The target is an RraA family protein from Fournierella sp.

Target sequence: MTDISTEELVARYKKLYTGIVSDAMDQLGLRKHLLPAYLRPLTPDMVIAGPAFTGLGEPVTDEACNDNDIRFAMLESIQPCDIPVWQTNMTDTCAHWGGLMTRSTRQAGGCGAIIDGGVRDVNDILQQGFPVFARFYSCGSSLGRWRICSFQQPIQIGEITIHPGDFMMADIDGVLAVPREHILEVLERAEDMAAREDSMGKDMEAGLGIRAAYDKYGTI

Starting nanobody, numbered sequentially along its chain: QVQLVESGGGSVQAGGSLRLSCAASGSLSSIYAMGWFRQAPGKEREGVAALSRRNGSTYYANSVKGRFTVSLDNAKNTVYLQMNSLKPEDTALYYCAAGRVFAPLGVLGRFMDYWGQGTQVTVSA

Co-folded model of the target and the binder:
Amino acid sequence: MTDISTEELVARYKKLYTGIVSDAMDQLGLRKHLLPAYLRPLTPDMVIAGPAFTGLGEPVTDEACNDNDIRFAMLESIQPCDIPVWQTNMTDTCAHWGGLMTRSTRQAGGCGAIIDGGVRDVNDILQQGFPVFARFYSCGSSLGRWRICSFQQPIQIGEITIHPGDFMMADIDGVLAVPREHILEVLERAEDMAAREDSMGKDMEAGLGIRAAYDKYGTI
Amino acid sequence: QVQLVESGGGSVQAGGSLRLSCAASGSLSSIYAMGWFRQAPGKEREGVAALSRRNGSTYYANSVKGRFTVSLDNAKNTVYLQMNSLKPEDTALYYCAAGRVFAPLGVLGRFMDYWGQGTQVTVSA
């Protein structure tokens, strides 16, 4: 039973950082949660927190395979706080995300994007203030090159399977996914660890030595 | 063109089972998803179950989870719907459909380019 809104979950996760969430997940035995290190934010200060809206695409060779009905249906299915997460099957021939998708996703209430592929229109995206993590930059259109063929199904990025609704968290240190059935459990563990880390820091500012701090608070 | 031919409908008492089949023929290279929809009298057509031809992933309507199973025989290009523990509420005309996108059932029908004629399932109390 979940009594906490998605908006509250996002707000609470954004007070944390990926390092402490990853540590909390390790303590809970959820060790496979890290997406590939090549996924980088467009700027160092970008932070993502929110439920995954998964997409999967395939290469095409005919522009007739790209039509707007697929894009419109995806956008209509996006819920507030959703984070589009694209598996591109490691294609590197075009951008898979750009300014129009950013603008449209923001209109639906989406809160970022994680693209295992290419991004374009970066200056426009930056002006929109929308966090994007991507594998590379490319100026080429997906028209006649690549299309979405499945959405809101499990996807694979690196060694991580991401289900719709898994909680994505990303910052300059990396990208992770929290299984949807563990979102609150991980959050509470990480919040407790963060509070202990903060108390330890205050004691050390007041003069407590590092070994004494360790003895008092344990490993963080 | 793609042709879809359903079979296996009929009448059964509540608690019974039926298996629907849908044989697909024609140019199937563009077909990513296949599935089953149903329309009860006076109601809108709704998605029941669907699967991806690429990897076997599935969707089920909440009302049929645990009772219905969709499966695909790739060699025969035939999709099946095994319907167990049938209820009177399952009474409907059942359609096979095939399309270019695998998506949640609420939007899937918009991407189904090909539809069968339908097969009637009637479940008596």

All structures and binding effects here are computed predictions that only experiments could confirm.

## Variant 1: Y59N

Problem. What does Y59N, in CDR2 of the starting nanobody, do to binding?

Solution. Y59N is predicted to improve binding. The tyrosine hydrogen-bonds to the backbone of target F151 and Q152 and lies against Q153, whereas the asparagine hydrogen-bonds to Q153 instead. A short polar side chain may fit beside this target loop more comfortably than a ring. This variant becomes the incumbent, the best design so far, on which the next substitutions are made.

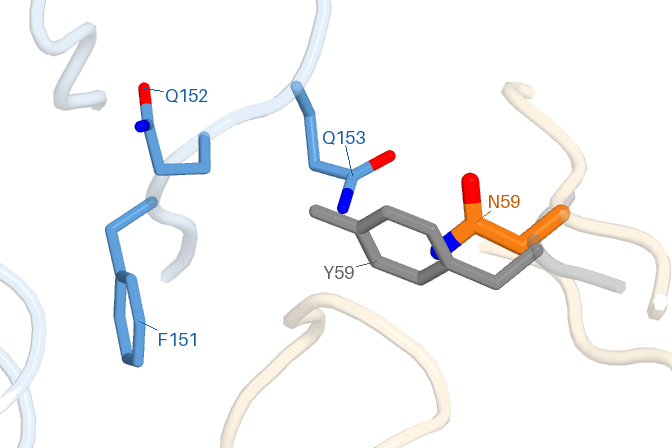
Y59N beside target F151, Q152 and Q153, with the old side chain gray, the new one orange and target residues blue. Here and below, any dashes link polar atoms that lie close in one sampled model; only those that persist from model to model count as bonds in the text.

## Variant 2: Y32H

Problem. How does the incumbent respond to Y32H in CDR1?

Solution. Predicted affinity is lower with Y32H. The tyrosine rests against target E58 and C149. Histidine keeps the C149 contact and hydrogen-bonds to target E58 and R147, while binder R54 gains packing against E58. These contacts do not explain the decline, although new hydrogen bonds need not repay the cost of taking polar groups out of water. The incumbent stays.

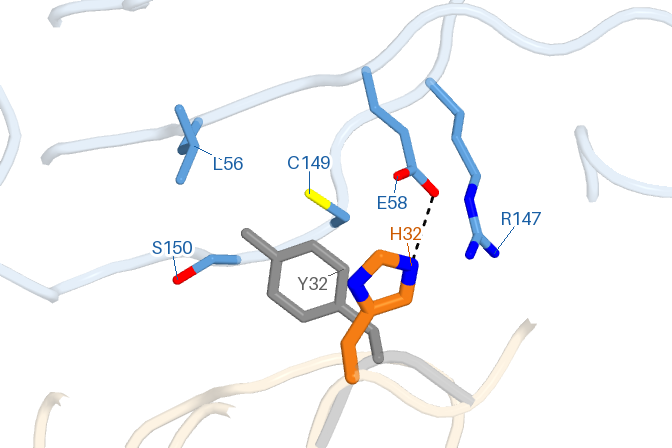
Y32H with target E58, R147 and C149.

## Variant 3: S52N

Problem. S52N puts a larger polar side chain into CDR2. What follows?

Solution. S52N leaves predicted binding about the same. Neither serine nor asparagine makes a lasting contact with the target, so there is probably little to gain or lose. The binder keeps S52.

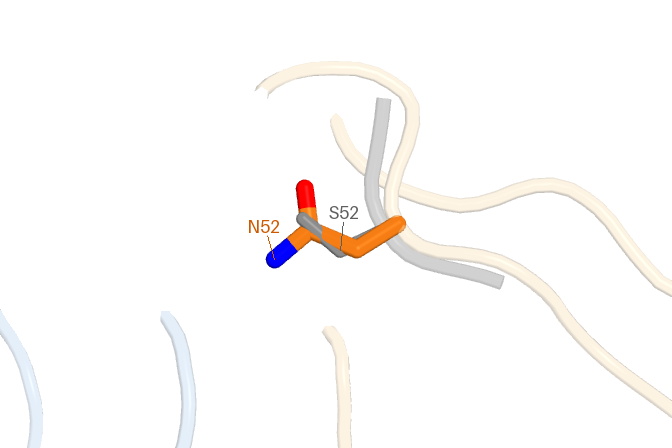
S52N, with no target residue near enough to draw.

## Variant 4: R100K and P104S

Problem. What is the effect of combining R100K and P104S in CDR3?

Solution. The pair is predicted to impair binding. Binder R100 forms salt bridges with target D67 and D69. Lysine loses these despite its positive charge, lying against target I70 and keeping the backbone hydrogen bond to R147. Binder P104 sits against target F151 and Q152, while serine only grazes F151 and Q153. Either loss could outweigh a new contact between binder V101 and target C149. Neither substitution is kept.

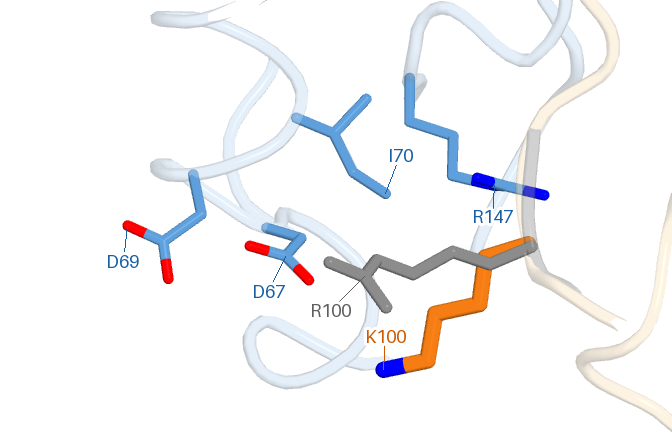
R100K with target D67, D69, I70 and R147.

## Variant 5: N59Y, A103V and P104G

Problem. How does the binder fare with N59Y in CDR2 plus A103V and P104G in CDR3?

Solution. This variant is predicted to bind far more weakly. In the incumbent, N59 hydrogen-bonds to target Q153, A103 touches target F151, and P104 meets target F151 and Q152. The variant cannot be placed reliably on the target, so its contacts are unknown. A branched valine beside a flexible glycine might unsettle CDR3, and N59Y undoes an earlier predicted gain, but the shares cannot be separated. The incumbent stands.

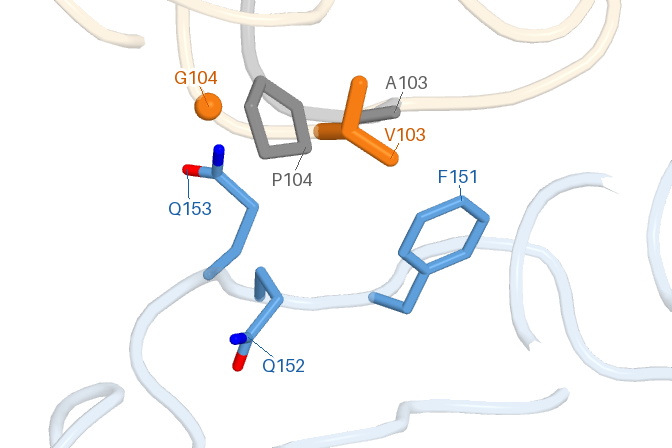
A103V and P104G with target F151, Q152 and Q153.

## Variant 6: Y32F, N59G and V107Q

Problem. Y32F, N59G and V107Q each alter a different CDR. What is their net effect?

Solution. Together they lower predicted affinity. Binder F32 lies against target C149 and S150 rather than E58 and C149, and G59 gives up the hydrogen bond to target Q153. Binder Q107 still touches target F151 and adds a hydrogen bond to S77, but the salt bridge from binder R110 to target E76 disappears. The lost polar contacts may matter more than the new one. All three substitutions are dropped.

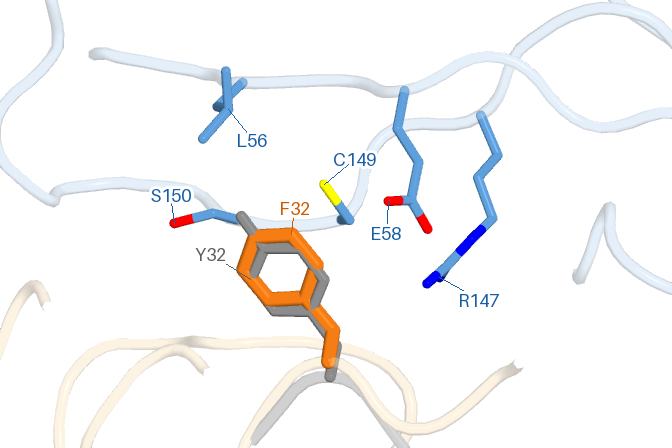
Y32F with target E58, C149 and S150.

## Variant 7: N59D

Problem. What happens when N59D adds a negative charge to CDR2?

Solution. With N59D, predicted affinity is essentially unchanged. Aspartate hydrogen-bonds to target Q153 as asparagine does, and binder V101 picks up a contact with target C149. Size and hydrogen bonding seem to count for more than charge here. The incumbent retains N59.

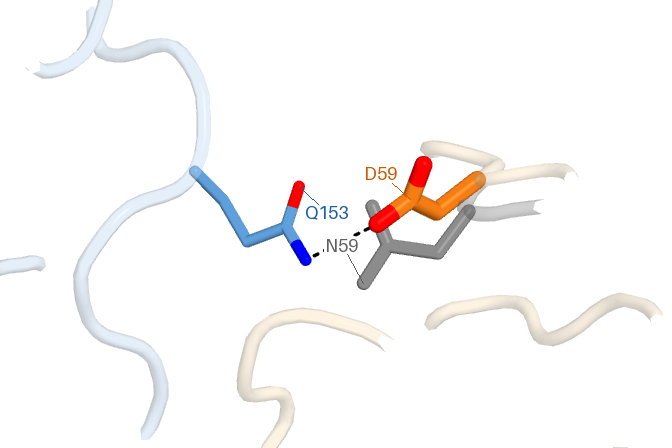
N59D beside target Q153.

## Variant 8: F102M and V107L

Problem. F102M and V107L exchange hydrophobic side chains in CDR3. How does the variant compare?

Solution. It is predicted to bind more tightly. Like the phenylalanine, M102 pairs its backbone with that of target strand residues C149 and F151 and touches Q153. It packs against target S150 in place of a backbone hydrogen bond to that residue. Binder L107 keeps valine's contact with target F151, binder V101 gains one with target C149, and binder R110 loses its salt bridge to target E76. Flexible methionine or longer leucine may fit the surface more closely, though neither is tested alone. Both enter the incumbent.

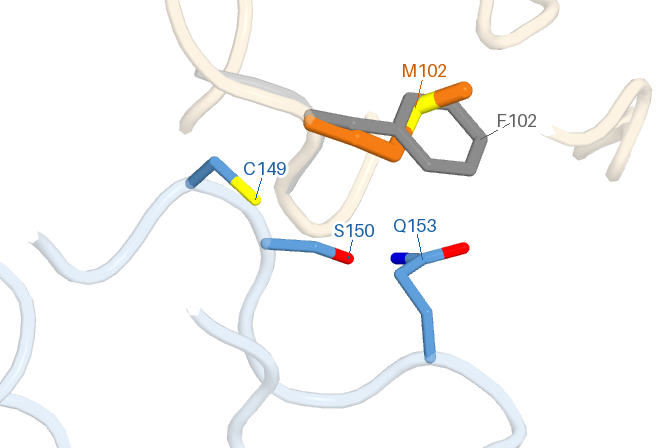
F102M with target C149, S150 and Q153.

## Variant 9: S52N

Problem. With CDR3 altered, what does S52N do?

Solution. S52N again makes no appreciable difference to predicted binding. Position 52 has no persistent target contact with either side chain, and serine stays.

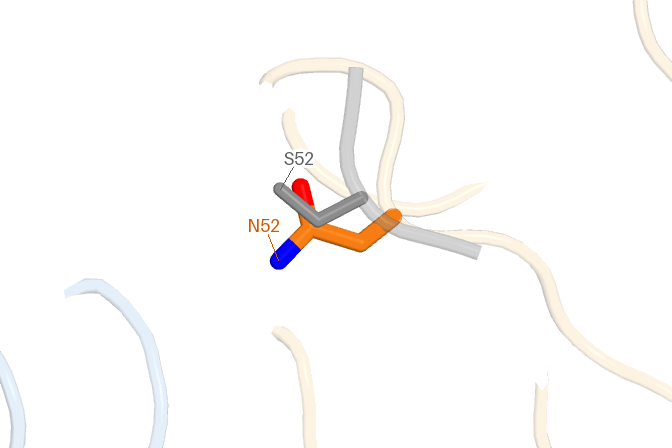
S52N, without any target residue in drawing range.

## Variant 10: S30N, Y32H and A103M

Problem. What comes of S30N and Y32H in CDR1 together with A103M in CDR3?

Solution. Predicted affinity is higher, and this variant becomes the incumbent. Binder N30 brushes target C65 and R147, where serine has no stable contact. H32 adds hydrogen bonds to target E58 and R147 while staying against C149. M103 keeps alanine's contact with target F151 but not its backbone hydrogen bond to Q153. Binder R100 also loses its backbone hydrogen bond to target R147, and binder F111 its contact with target F151.

Since Y32H alone is predicted to impair binding in variant 2, the gain may come from its companions, or histidine may behave differently in this setting.

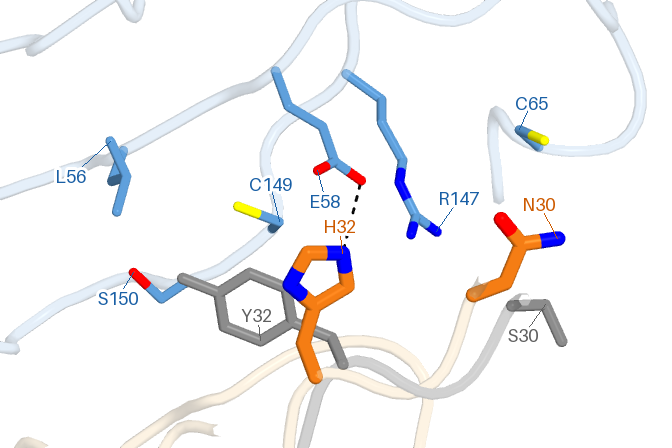
Y32H and S30N with target E58, C65, R147 and C149.

## Variant 11: R54S

Problem. R54S replaces a long, charged CDR2 side chain with a small, neutral one. What results?

Solution. R54S is predicted to improve binding. Arginine forms a salt bridge with target E58, whereas serine only skims target L56 and C149, so the contacts alone do not account for the gain. Possibly, immobilizing and desolvating the arginine costs more than the bridge returns, especially with binder H32 already engaging target E58. S54 is carried forward.

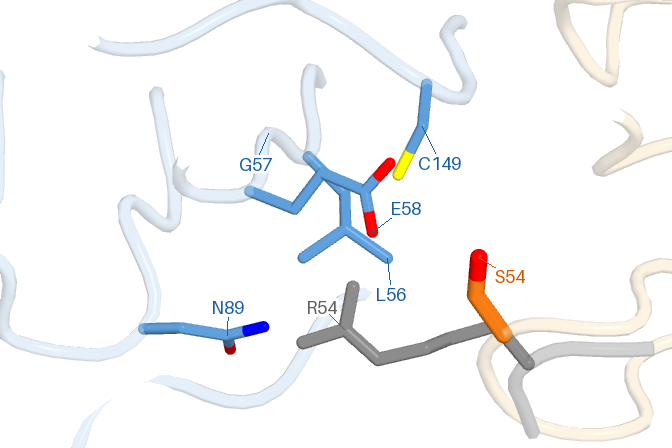
R54S with target L56, E58 and C149.

## Variant 12: S57Y and F111A

Problem. How do S57Y in CDR2 and F111A in CDR3 affect binding?

Solution. Predicted affinity is much lower with this pair. Binder residue 57 rests on target P154 as either serine or tyrosine. Binder F111, however, covers D69, I70 and A73 on a target helix, and alanine scarcely reaches I70. Uncovering that patch is the likelier cause, although S57Y may contribute. The incumbent is unchanged.

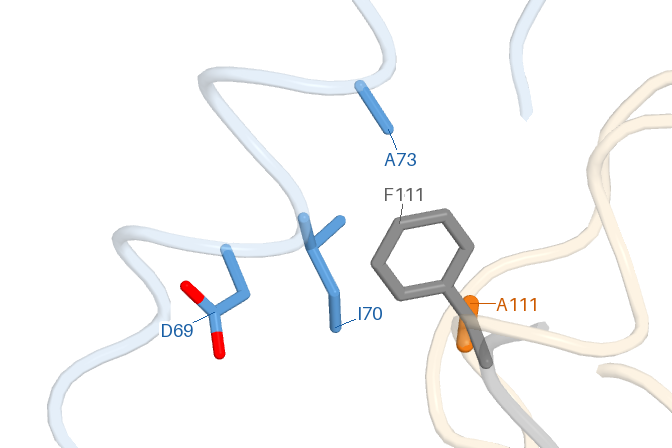
F111A with target D69, I70 and A73.

## Variant 13: N59L

Problem. N59L brings in a nonpolar side chain of similar size. What is the effect?

Solution. The N59L variant is predicted to bind more weakly. Leucine touches target Q153 but cannot make asparagine's side-chain hydrogen bond. Alongside the neutral result for aspartate, this suggests that the site prefers a short hydrogen-bonding group. N59 stays.

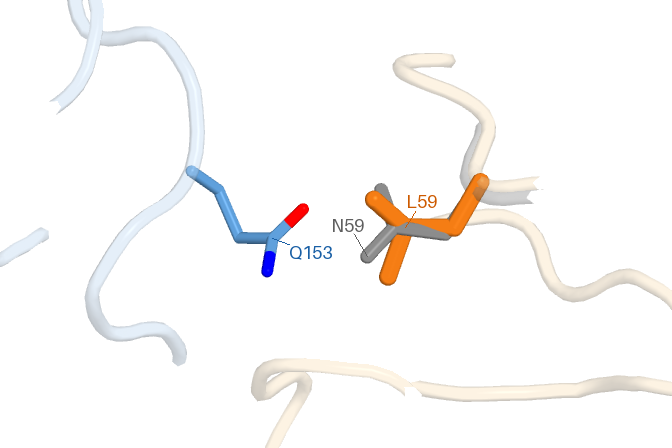
N59L beside target Q153.

## Variant 14: S54F and N59E

Problem. What do S54F and N59E, both in CDR2, do together?

Solution. They are predicted to impair binding. F54 packs against target L56, which serine only skims, and E59 preserves a hydrogen bond to target Q153, so the contacts offer no clear cause. Both side chains are larger than those they replace, and either may fit less easily, in line with the results for R54S and Y59N. Neither is adopted.

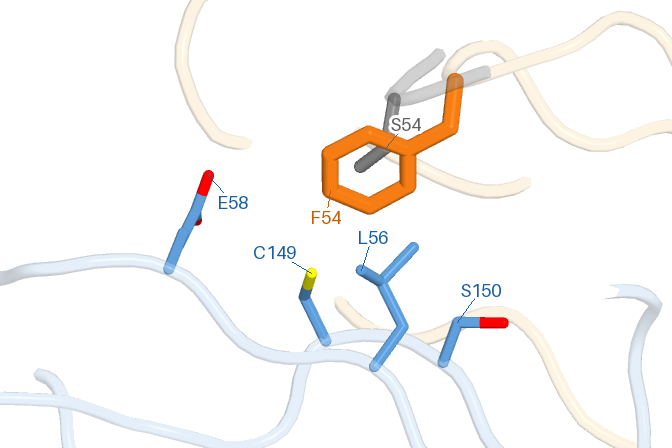
S54F with target L56, E58, C149 and S150.

## Variant 15: S57I, L107I and F111L

Problem. How does a variant with S57I, L107I and F111L compare with the incumbent?

Solution. Its predicted affinity is lower. I57 and I107 maintain the contacts with target P154 and F151, respectively. L111 reaches target D69 and I70 but, unlike phenylalanine, misses A73. Binder N30 gains a hydrogen bond to target R147, while binder N55 loses one to the backbone of target P154. Reduced helix coverage is plausible as a cause but is not isolated. The incumbent holds.

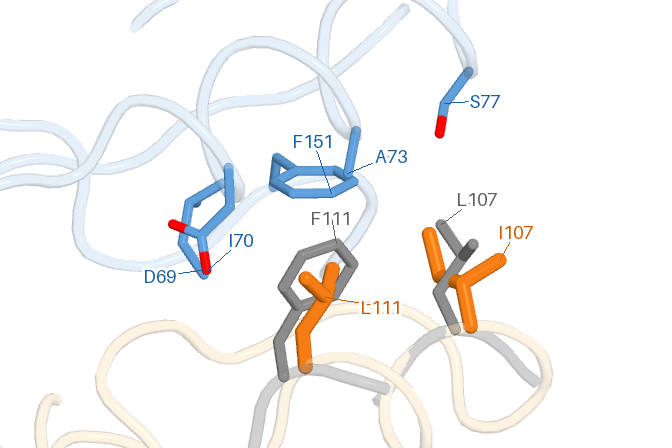
F111L and L107I with target D69, I70, A73 and F151.

## Variant 16: F111P

Problem. What does F111P do on its own?

Solution. F111P is predicted to impair binding severely. It removes the aromatic ring that lies on target D69, I70 and A73, and no dependable model of the complex emerges. Proline probably cannot span that patch and may also distort the CDR3 backbone. F111 is retained.

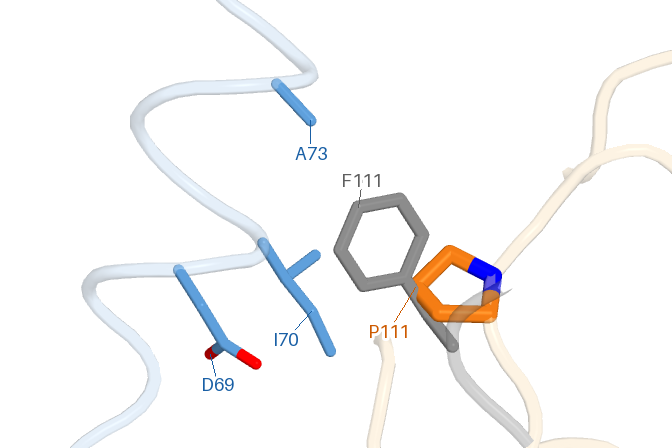
F111P laid onto the incumbent's pose, with target D69, I70 and A73.

## The resulting design

The best design overall is variant 11, which carries S30N, Y32H, R54S, Y59N, F102M, A103M and V107L. It is predicted to bind far more tightly than the starting nanobody, and its interface is modelled with confidence.

Final sequence: QVQLVESGGGSVQAGGSLRLSCAASGSLSNIHAMGWFRQAPGKEREGVAALSRSNGSTNYANSVKGRFTVSLDNAKNTVYLQMNSLKPEDTALYYCAAGRVMMPLGLLGRFMDYWGQGTQVTVSA

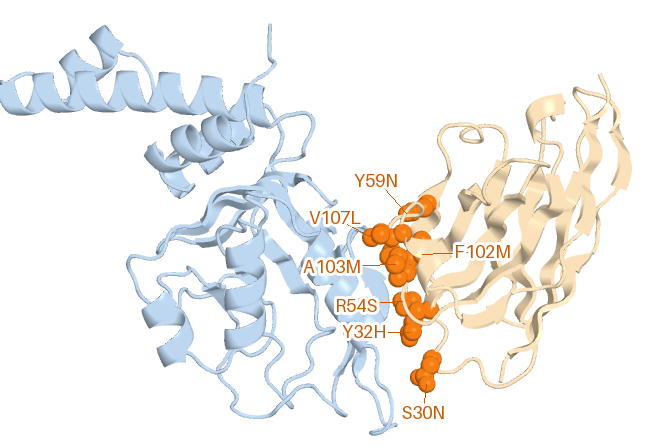
The final complex, with the target pale blue, the binder pale orange and side chains that differ from the start as orange spheres.

## What the predictions favor

CDR3 carries the modelled interface. The backbone of binder M102 pairs with the target strand at C149 and F151, while hydrophobic binder residues V101, M103, P104 and L107 gather around target F151. The predictions favor a large aromatic side chain at binder position 111, covering target D69, I70 and A73, and arginine at 100, bridging to target D67 and D69. Support for the choices at binder positions 100, 102, 103, 104 and 107 comes only from combined substitutions.

Around this core, the predictions favor a small serine at binder position 54 and a short hydrogen-bonding residue, asparagine or aspartate, at 59, facing target Q153. Binder H32 engages target E58 and R147 but is favored only in combination, and serine and asparagine do equally well at binder position 52.

The predictions argue against bulky side chains at binder position 54, large or nonpolar ones at 59, and shrinking F111. They also advise caution in replacing R100 or P104, since every variant that does so has lower predicted affinity.